Student: The target is the arginine repressor from Staphylococcus, with this sequence: MEKEKRLELIKLLLKNNKISTVRELAEILEEQYNLIFSMTTVAKDLQELNVTKVPNGANQSYYVLPEKNSAKSYREAFKKYRQDSVNSVIVKDSYILIKTEPGFARTINYCIDQMQLPHVLGTVSGNDVIMVLLKSAEEAEYVKYLLLET

The starting minibinder is: SALREKMMRIVELVREYGSLEEQKEILELLKALLKQYQEELANADPEDEDFRALSKESVEATKEMIKALEEHIAEEKAALN

Predicted starting complex, target first:
Amino acid sequence: MEKEKRLELIKLLLKNNKISTVRELAEILEEQYNLIFSMTTVAKDLQELNVTKVPNGANQSYYVLPEKNSAKSYREAFKKYRQDSVNSVIVKDSYILIKTEPGFARTINYCIDQMQLPHVLGTVSGNDVIMVLLKSAEEAEYVKYLLLET
Amino acid sequence: SALREKMMRIVELVREYGSLEEQKEILELLKALLKQYQEELANADPEDEDFRALSKESVEATKEMIKALEEHIAEEKAALN
């Protein structure tokens, strides 16, 4: 079986099953698909897929694929939008006004919400504007720095 | 709805942490946002039910935010007199 086809099968199994160990995954591959791979091969496959473990009750965990919704992935998405679609970021006392290209504000607002920025009390957006609410101008300047420089 | 709850919480925070001047500025921003949402809904693809539902929810929630903030500003002005 080609490596790419094996990786797709493993992705399917991780999406549909709570699998906690390399041995368990190897057993499923053998028992359900008649595919025999070494534990080293399966472990390398899991490493290549960048899987992580999440809790499943006390002292239990299972493998999950990287979430497309991680804070890091949204930070990288925001950087791309910042480059092309953010026109200005202005601190106005205790809130930040972000001007965007038409139609991008909601998408960019969602990225901002998922980045888990500190001190942000809330956000609202329209077609081409985003308001980011903070408690003070000092916090707003700090968050502006995080949005523009990191 | 989760969107309405998010937006109404923003009004509560603006009332708690914003100066009267900031509240007036944010009120004008909310009125501009309402106009954008109303135009968006009017121009929405009739077949995109999810987008139209979100736009309708945004219109109604923004109207509610505006009403709540206008009432608060009016109460603050009356208290200063």

Tutor: All structures and effects of changes described here are computed predictions, not measurements.

Student: Suppose Y17E is present. Is this predicted to be a poorer binder?

Tutor: Yes, a much poorer one. Tyr17, on the binder's first helix, rests against the target's Leu121 and Lys135. With glutamate, the binder cannot be placed reliably, so a possible charge pair with the lysine seems no substitute for the ring.

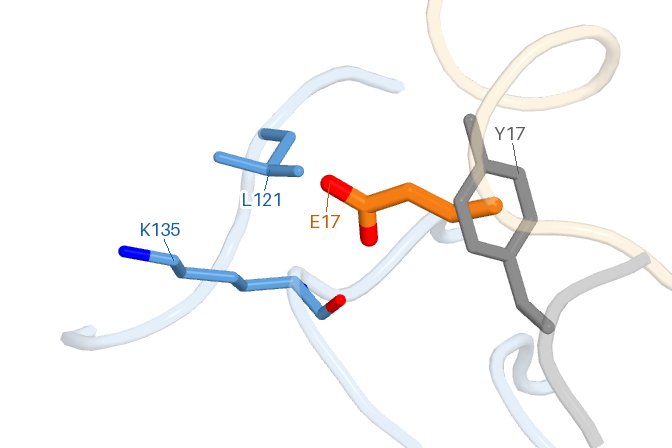
Y17E beside target Leu121 and Lys135, with the old side chain gray, the new one orange and target residues blue. These views use one predicted model apiece and draw its polar contacts as dashes; the description keeps to bonds found in a majority of the models.

Student: Is predicted binding impaired by E25R?

Tutor: Yes, impaired. Glu25, on the binder's second helix, hydrogen-bonds to target Tyr95, and the variant has no trustworthy bound structure. Arginine probably cannot take over as an acceptor for the tyrosine hydroxyl.

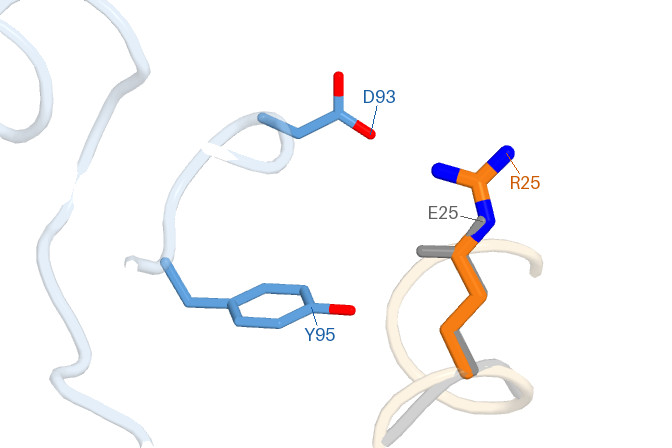
E25R laid onto the earlier design's pose, with target Asp93 and Tyr95.

Student: After I26F, how well is the binder expected to bind?

Tutor: Far less well. Binder Ile26 nestles against target Tyr95 and Met131. Phenylalanine leaves the docking uncertain, perhaps because its ring is the wrong shape for that space.

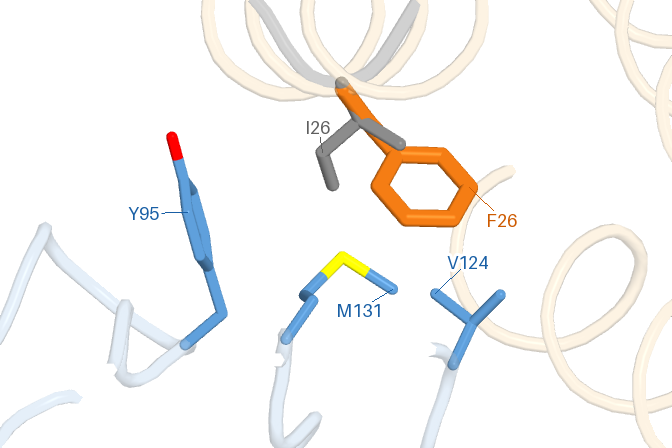
I26F laid onto the earlier design's pose, with target Tyr95, Val124 and Met131.

Student: Is modelled binding preserved, improved or reduced following L29F?

Tutor: Greatly improved, and this candidate becomes the running best. Leu29, on the binder's second helix, meets Leu97, Val129 and Met131 on the target's strands. Phenylalanine keeps these and also reaches Val124, plausibly filling the hydrophobic patch more completely.

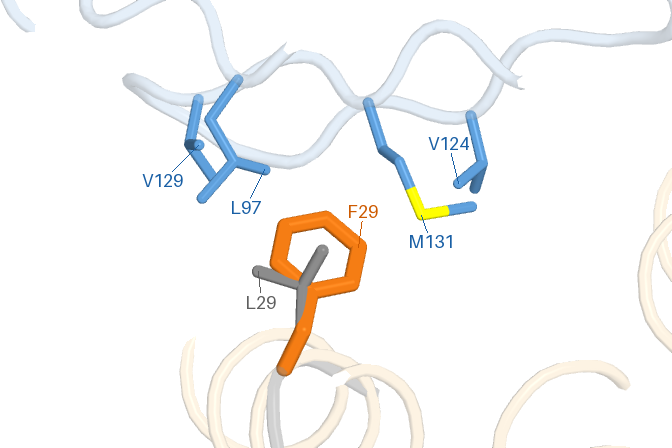
L29F with target Leu97, Val124, Val129 and Met131, the old binder laid onto the new pose.

Student: If the binder also carries I26L, how does it fare against the running best?

Tutor: It is predicted to fare far worse. Binder Ile26 contacts target Tyr95 and Met131, whereas leucine yields no convincing complex. The two are the same size, which suggests that branching close to the backbone matters here.

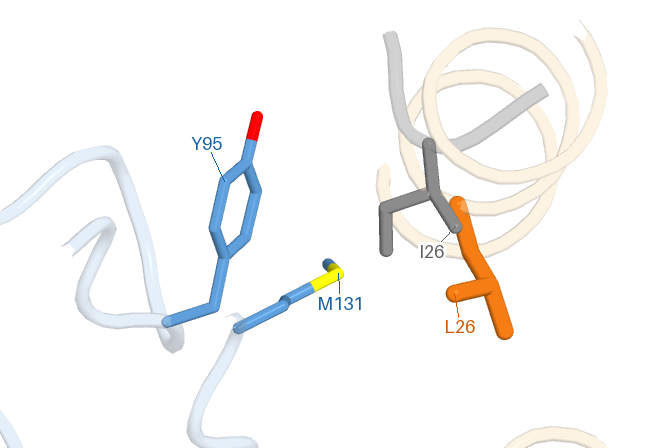
I26L with target Tyr95 and Met131.

Student: Suppose E47K is present. Does that make a poorer binder?

Tutor: No, it is predicted to be about as good. Glu47, in a binder loop, forms a salt bridge with target Arg23, while lysine finds no lasting partner. The bridge appears dispensable, but the change is not kept.

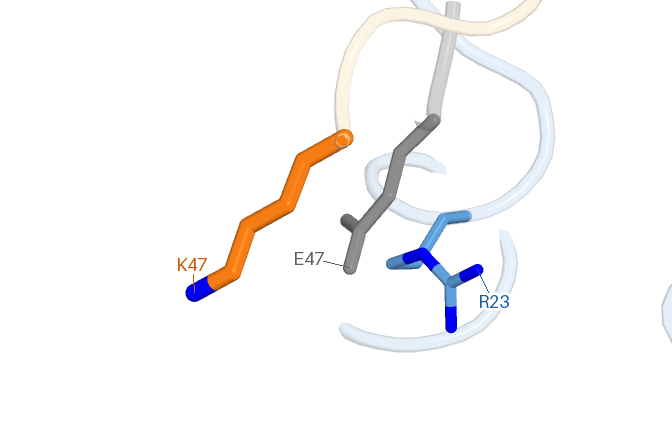
E47K with target Arg23.

Student: Does F51G impair computed binding?

Tutor: Yes. Phe51, on the binder's third helix, only grazes target Arg106, and glycine makes no stable contact. Elsewhere, binder Ile10 and Tyr37 lose their packing against target Gly122 and Gly126, respectively. Removing the ring may unsettle how the helices sit.

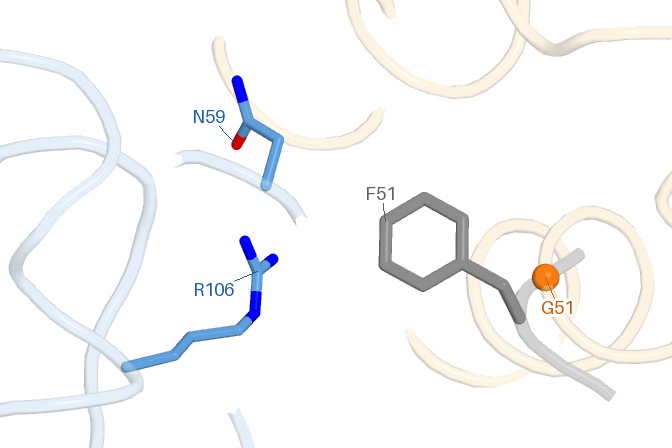
F51G with target Asn59 and Arg106.

Student: And after F51D, how well does it bind?

Tutor: Much less well than the running best, by prediction. Aspartate also gives up the light touch on target Arg106, and binder Leu54 loses its packing there too. The phenylalanine may play a supporting role, though these contacts hardly explain so large a drop.

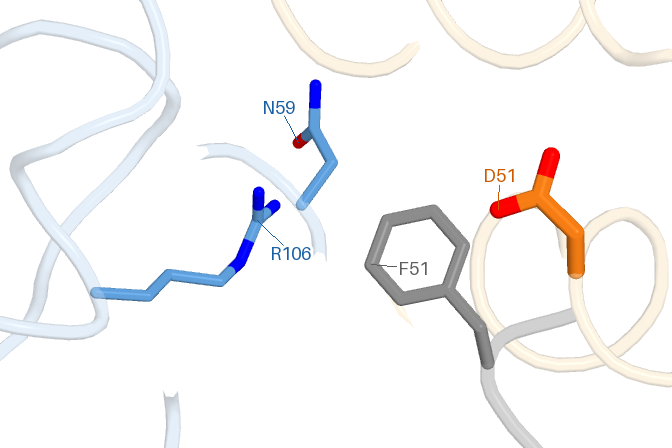
F51D with target Asn59 and Arg106.

Student: Following Y37K, is predicted binding preserved, improved or reduced?

Tutor: Sharply reduced. Tyr37, on the binder's second helix, hydrogen-bonds to the backbone of target Ser125 and lies against Gly126. Lysine gives no dependable placement; a flat ring probably suits this exposed backbone better than a flexible, charged chain.

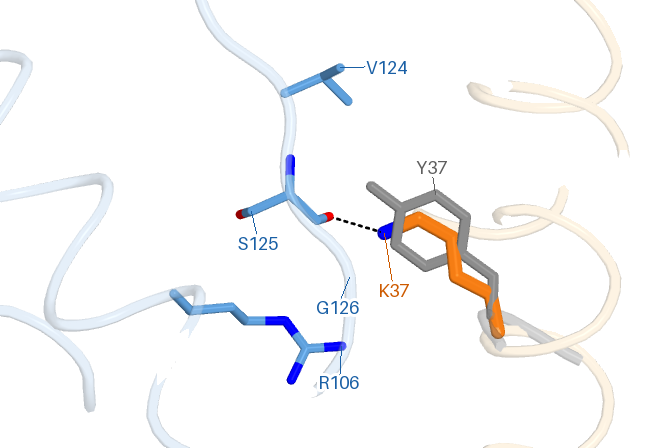
Y37K with target Arg106, Val124, Ser125 and Gly126.

Student: With Q36Y, how does the binder compare with the running best?

Tutor: It is expected to do far worse. Binder Gln36 hydrogen-bonds to a target loop, at Asp128 and the backbone of Asn127. With tyrosine the bound arrangement is unclear, and the bulky ring presumably cannot reproduce those bonds.

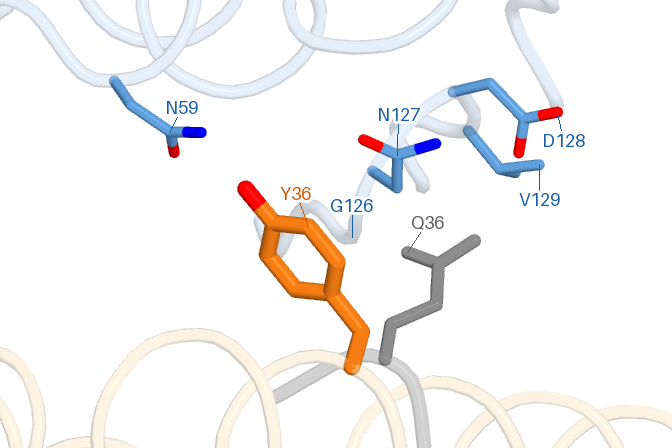
Q36Y with target Asn59, Gly126, Asn127, Asp128 and Val129.

Student: Suppose it is Q36I instead. Is that a poorer binder?

Tutor: Yes, far poorer in the prediction. Isoleucine loses the glutamine's hydrogen bonds and merely brushes target Val129. The binder shifts, and its Tyr17 comes away from target Lys135. Both replacements suggest that the loop favors an amide, which can donate and accept hydrogen bonds.

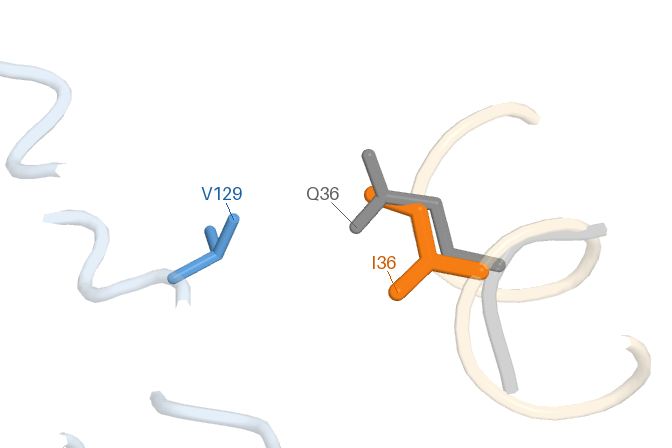
Q36I with target Val129, the old binder laid onto the new pose.

Student: Is modelled binding impaired by S58E?

Tutor: Not at all; it is greatly enhanced, and S58E joins L29F in the running best. Ser58, on the binder's third helix, hydrogen-bonds to target Arg106. Glutamate makes a salt bridge instead, likely benefiting from its reach and charge. Binder Glu40 also gains a hydrogen bond to target Asn127.

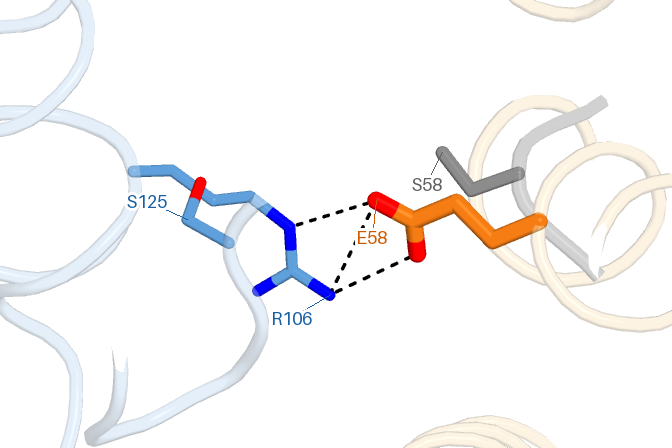
S58E with target Arg106 and Ser125.

Student: After E40Q, how well is it expected to bind?

Tutor: Far less well. Binder Glu40 has a salt bridge with target Arg106 as well as its bond to Asn127. Glutamine manages only a hydrogen bond to Arg106, and the binder's first helix loses contacts with target Thr123 and Val124. Since the shape hardly differs, the missing charge is the likely cause.

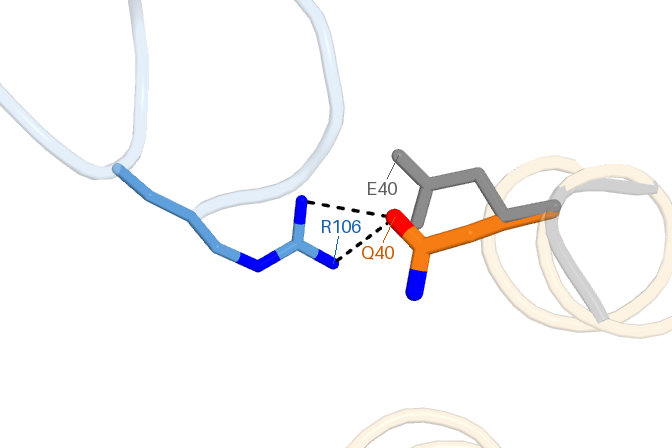
E40Q with target Arg106, the old binder laid onto the new pose.

Student: Does K6A preserve, improve or reduce predicted binding?

Tutor: It reduces it severely. Lys6, on the binder's first helix, forms a salt bridge with target Asp113 and a hydrogen bond with Thr123. Alanine's side chain can make neither, which may be why no reliable complex emerges.

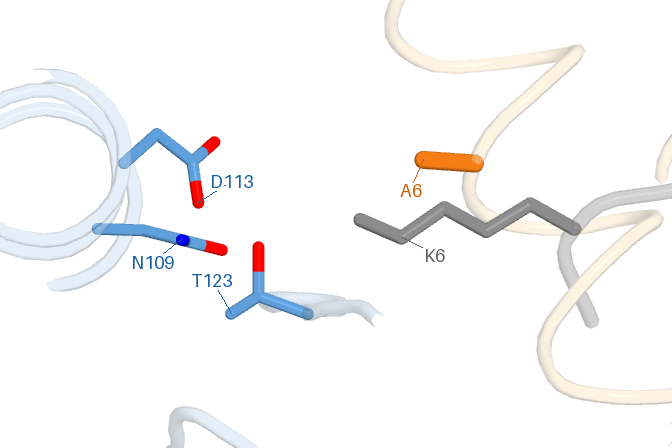
K6A with target Asn109, Asp113 and Thr123.

Student: If the binder carries I10Y, how does it fare against the running best?

Tutor: Worse, according to the prediction. Binder Ile10 sits on target Thr123 and Val124, and tyrosine extends this to Gly122, Met131 and Leu133. The wider contact does not explain the decline; burying a polar hydroxyl might.

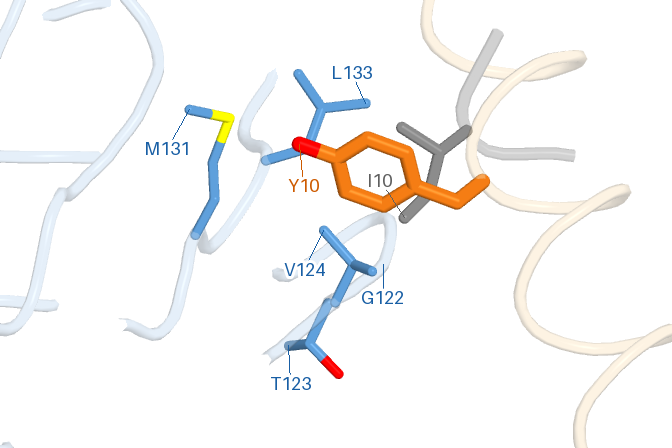
I10Y with target Gly122, Thr123, Val124, Met131 and Leu133.

Student: Suppose E5R is present. Is a poorer binder predicted?

Tutor: No, one about as good as before. Neither side chain at this first-helix position engages the target consistently, which probably explains the tolerance. Binder Phe29 slips off target Val124 at no evident cost, and the running best stands.

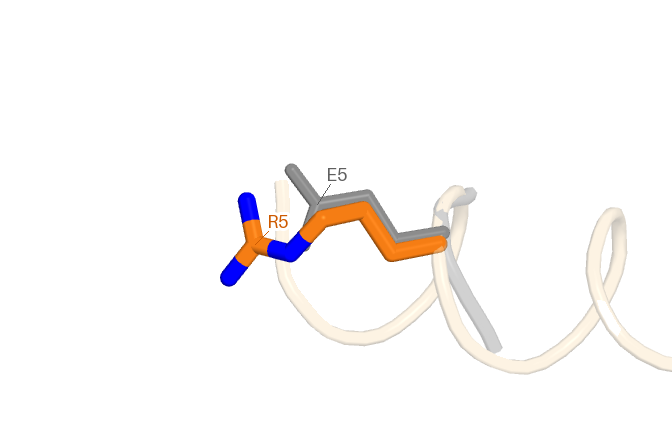
E5R, with no target residue near enough to be drawn.

Student: Is computed binding impaired by I26V?

Tutor: No, it is preserved, though the running best keeps isoleucine. Valine touches the same target residues, Tyr95 and Met131. Like isoleucine, and unlike leucine or phenylalanine, it branches at the beta carbon, which seems to be the shape this spot accepts.

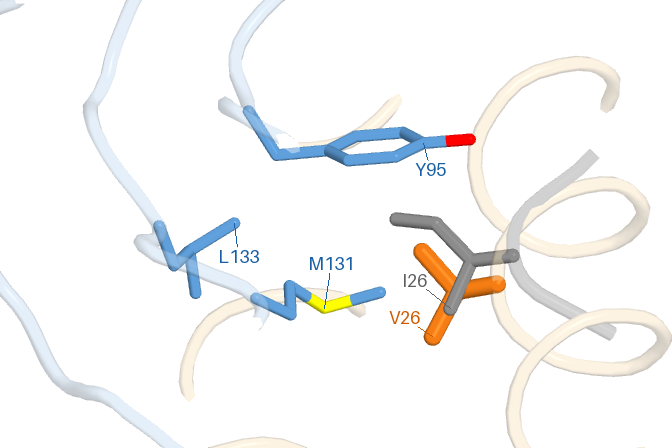
I26V with target Tyr95, Met131 and Leu133.

Student: After I10F, how well is the binder expected to bind?

Tutor: Better than before, and the change is kept. Phenylalanine retains isoleucine's contacts with target Thr123 and Val124 and adds Gly122, Met131 and Leu133. Tyrosine reaches the same residues, so this largely nonpolar surface appears to welcome a ring provided it has no hydroxyl.

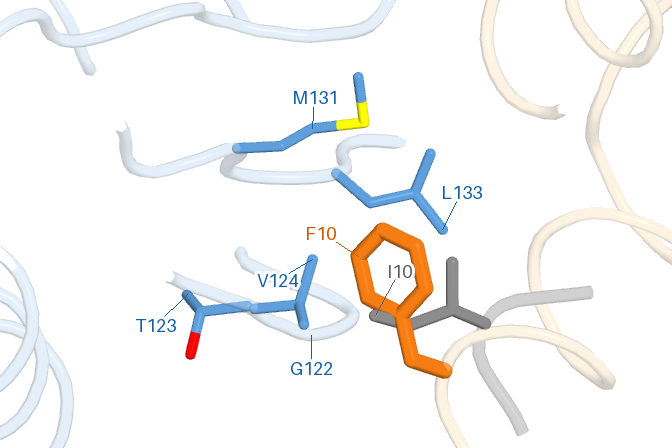
I10F with target Gly122, Thr123, Val124, Met131 and Leu133.

Student: Which candidate is best overall?

Tutor: The one combining L29F, S58E and I10F, which is predicted to bind far better than the start, with a confidently modelled interface. Its sequence is: SALREKMMRFVELVREYGSLEEQKEILEFLKALLKQYQEELANADPEDEDFRALSKEEVEATKEMIKALEEHIAEEKAALN

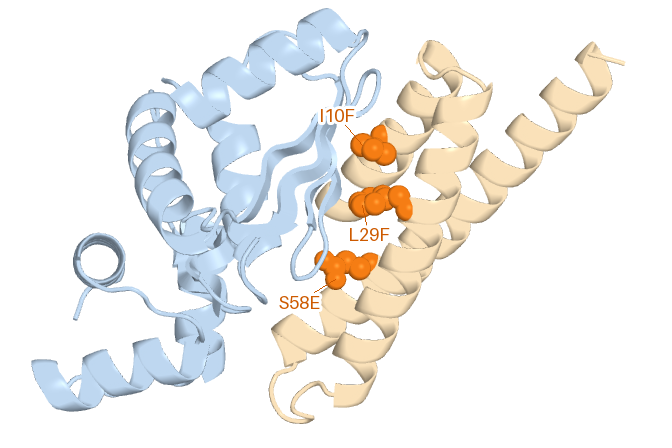
The final complex, with the target pale blue, the binder pale orange and the side chains changed by I10F, L29F and S58E as orange spheres.

Student: So what does this target want from a binder?

Tutor: The predictions favor hydrophobic cover for the target's strands: phenylalanine at binder positions 10 and 29, isoleucine or valine at 26, and Tyr17 against target Leu121 and Lys135.

Around that core they favor matched polar partners. Binder Glu40 and Glu58 pair with target Arg106, and binder Lys6 with target Asp113. Hydrogen bonds link binder Glu25 to target Tyr95, and binder Gln36 and Tyr37 to the target stretch from Ser125 to Asp128. Binder Phe51 is worth keeping despite its slight contact, while positions 5 and 47 tolerate a reversed charge.

They argue against tyrosine at 10, leucine or phenylalanine at 26, trading the rings at 17, 37 or 51 for charged groups, replacing the amide at 36, reversing the charge at 25, and removing it at 6 or 40.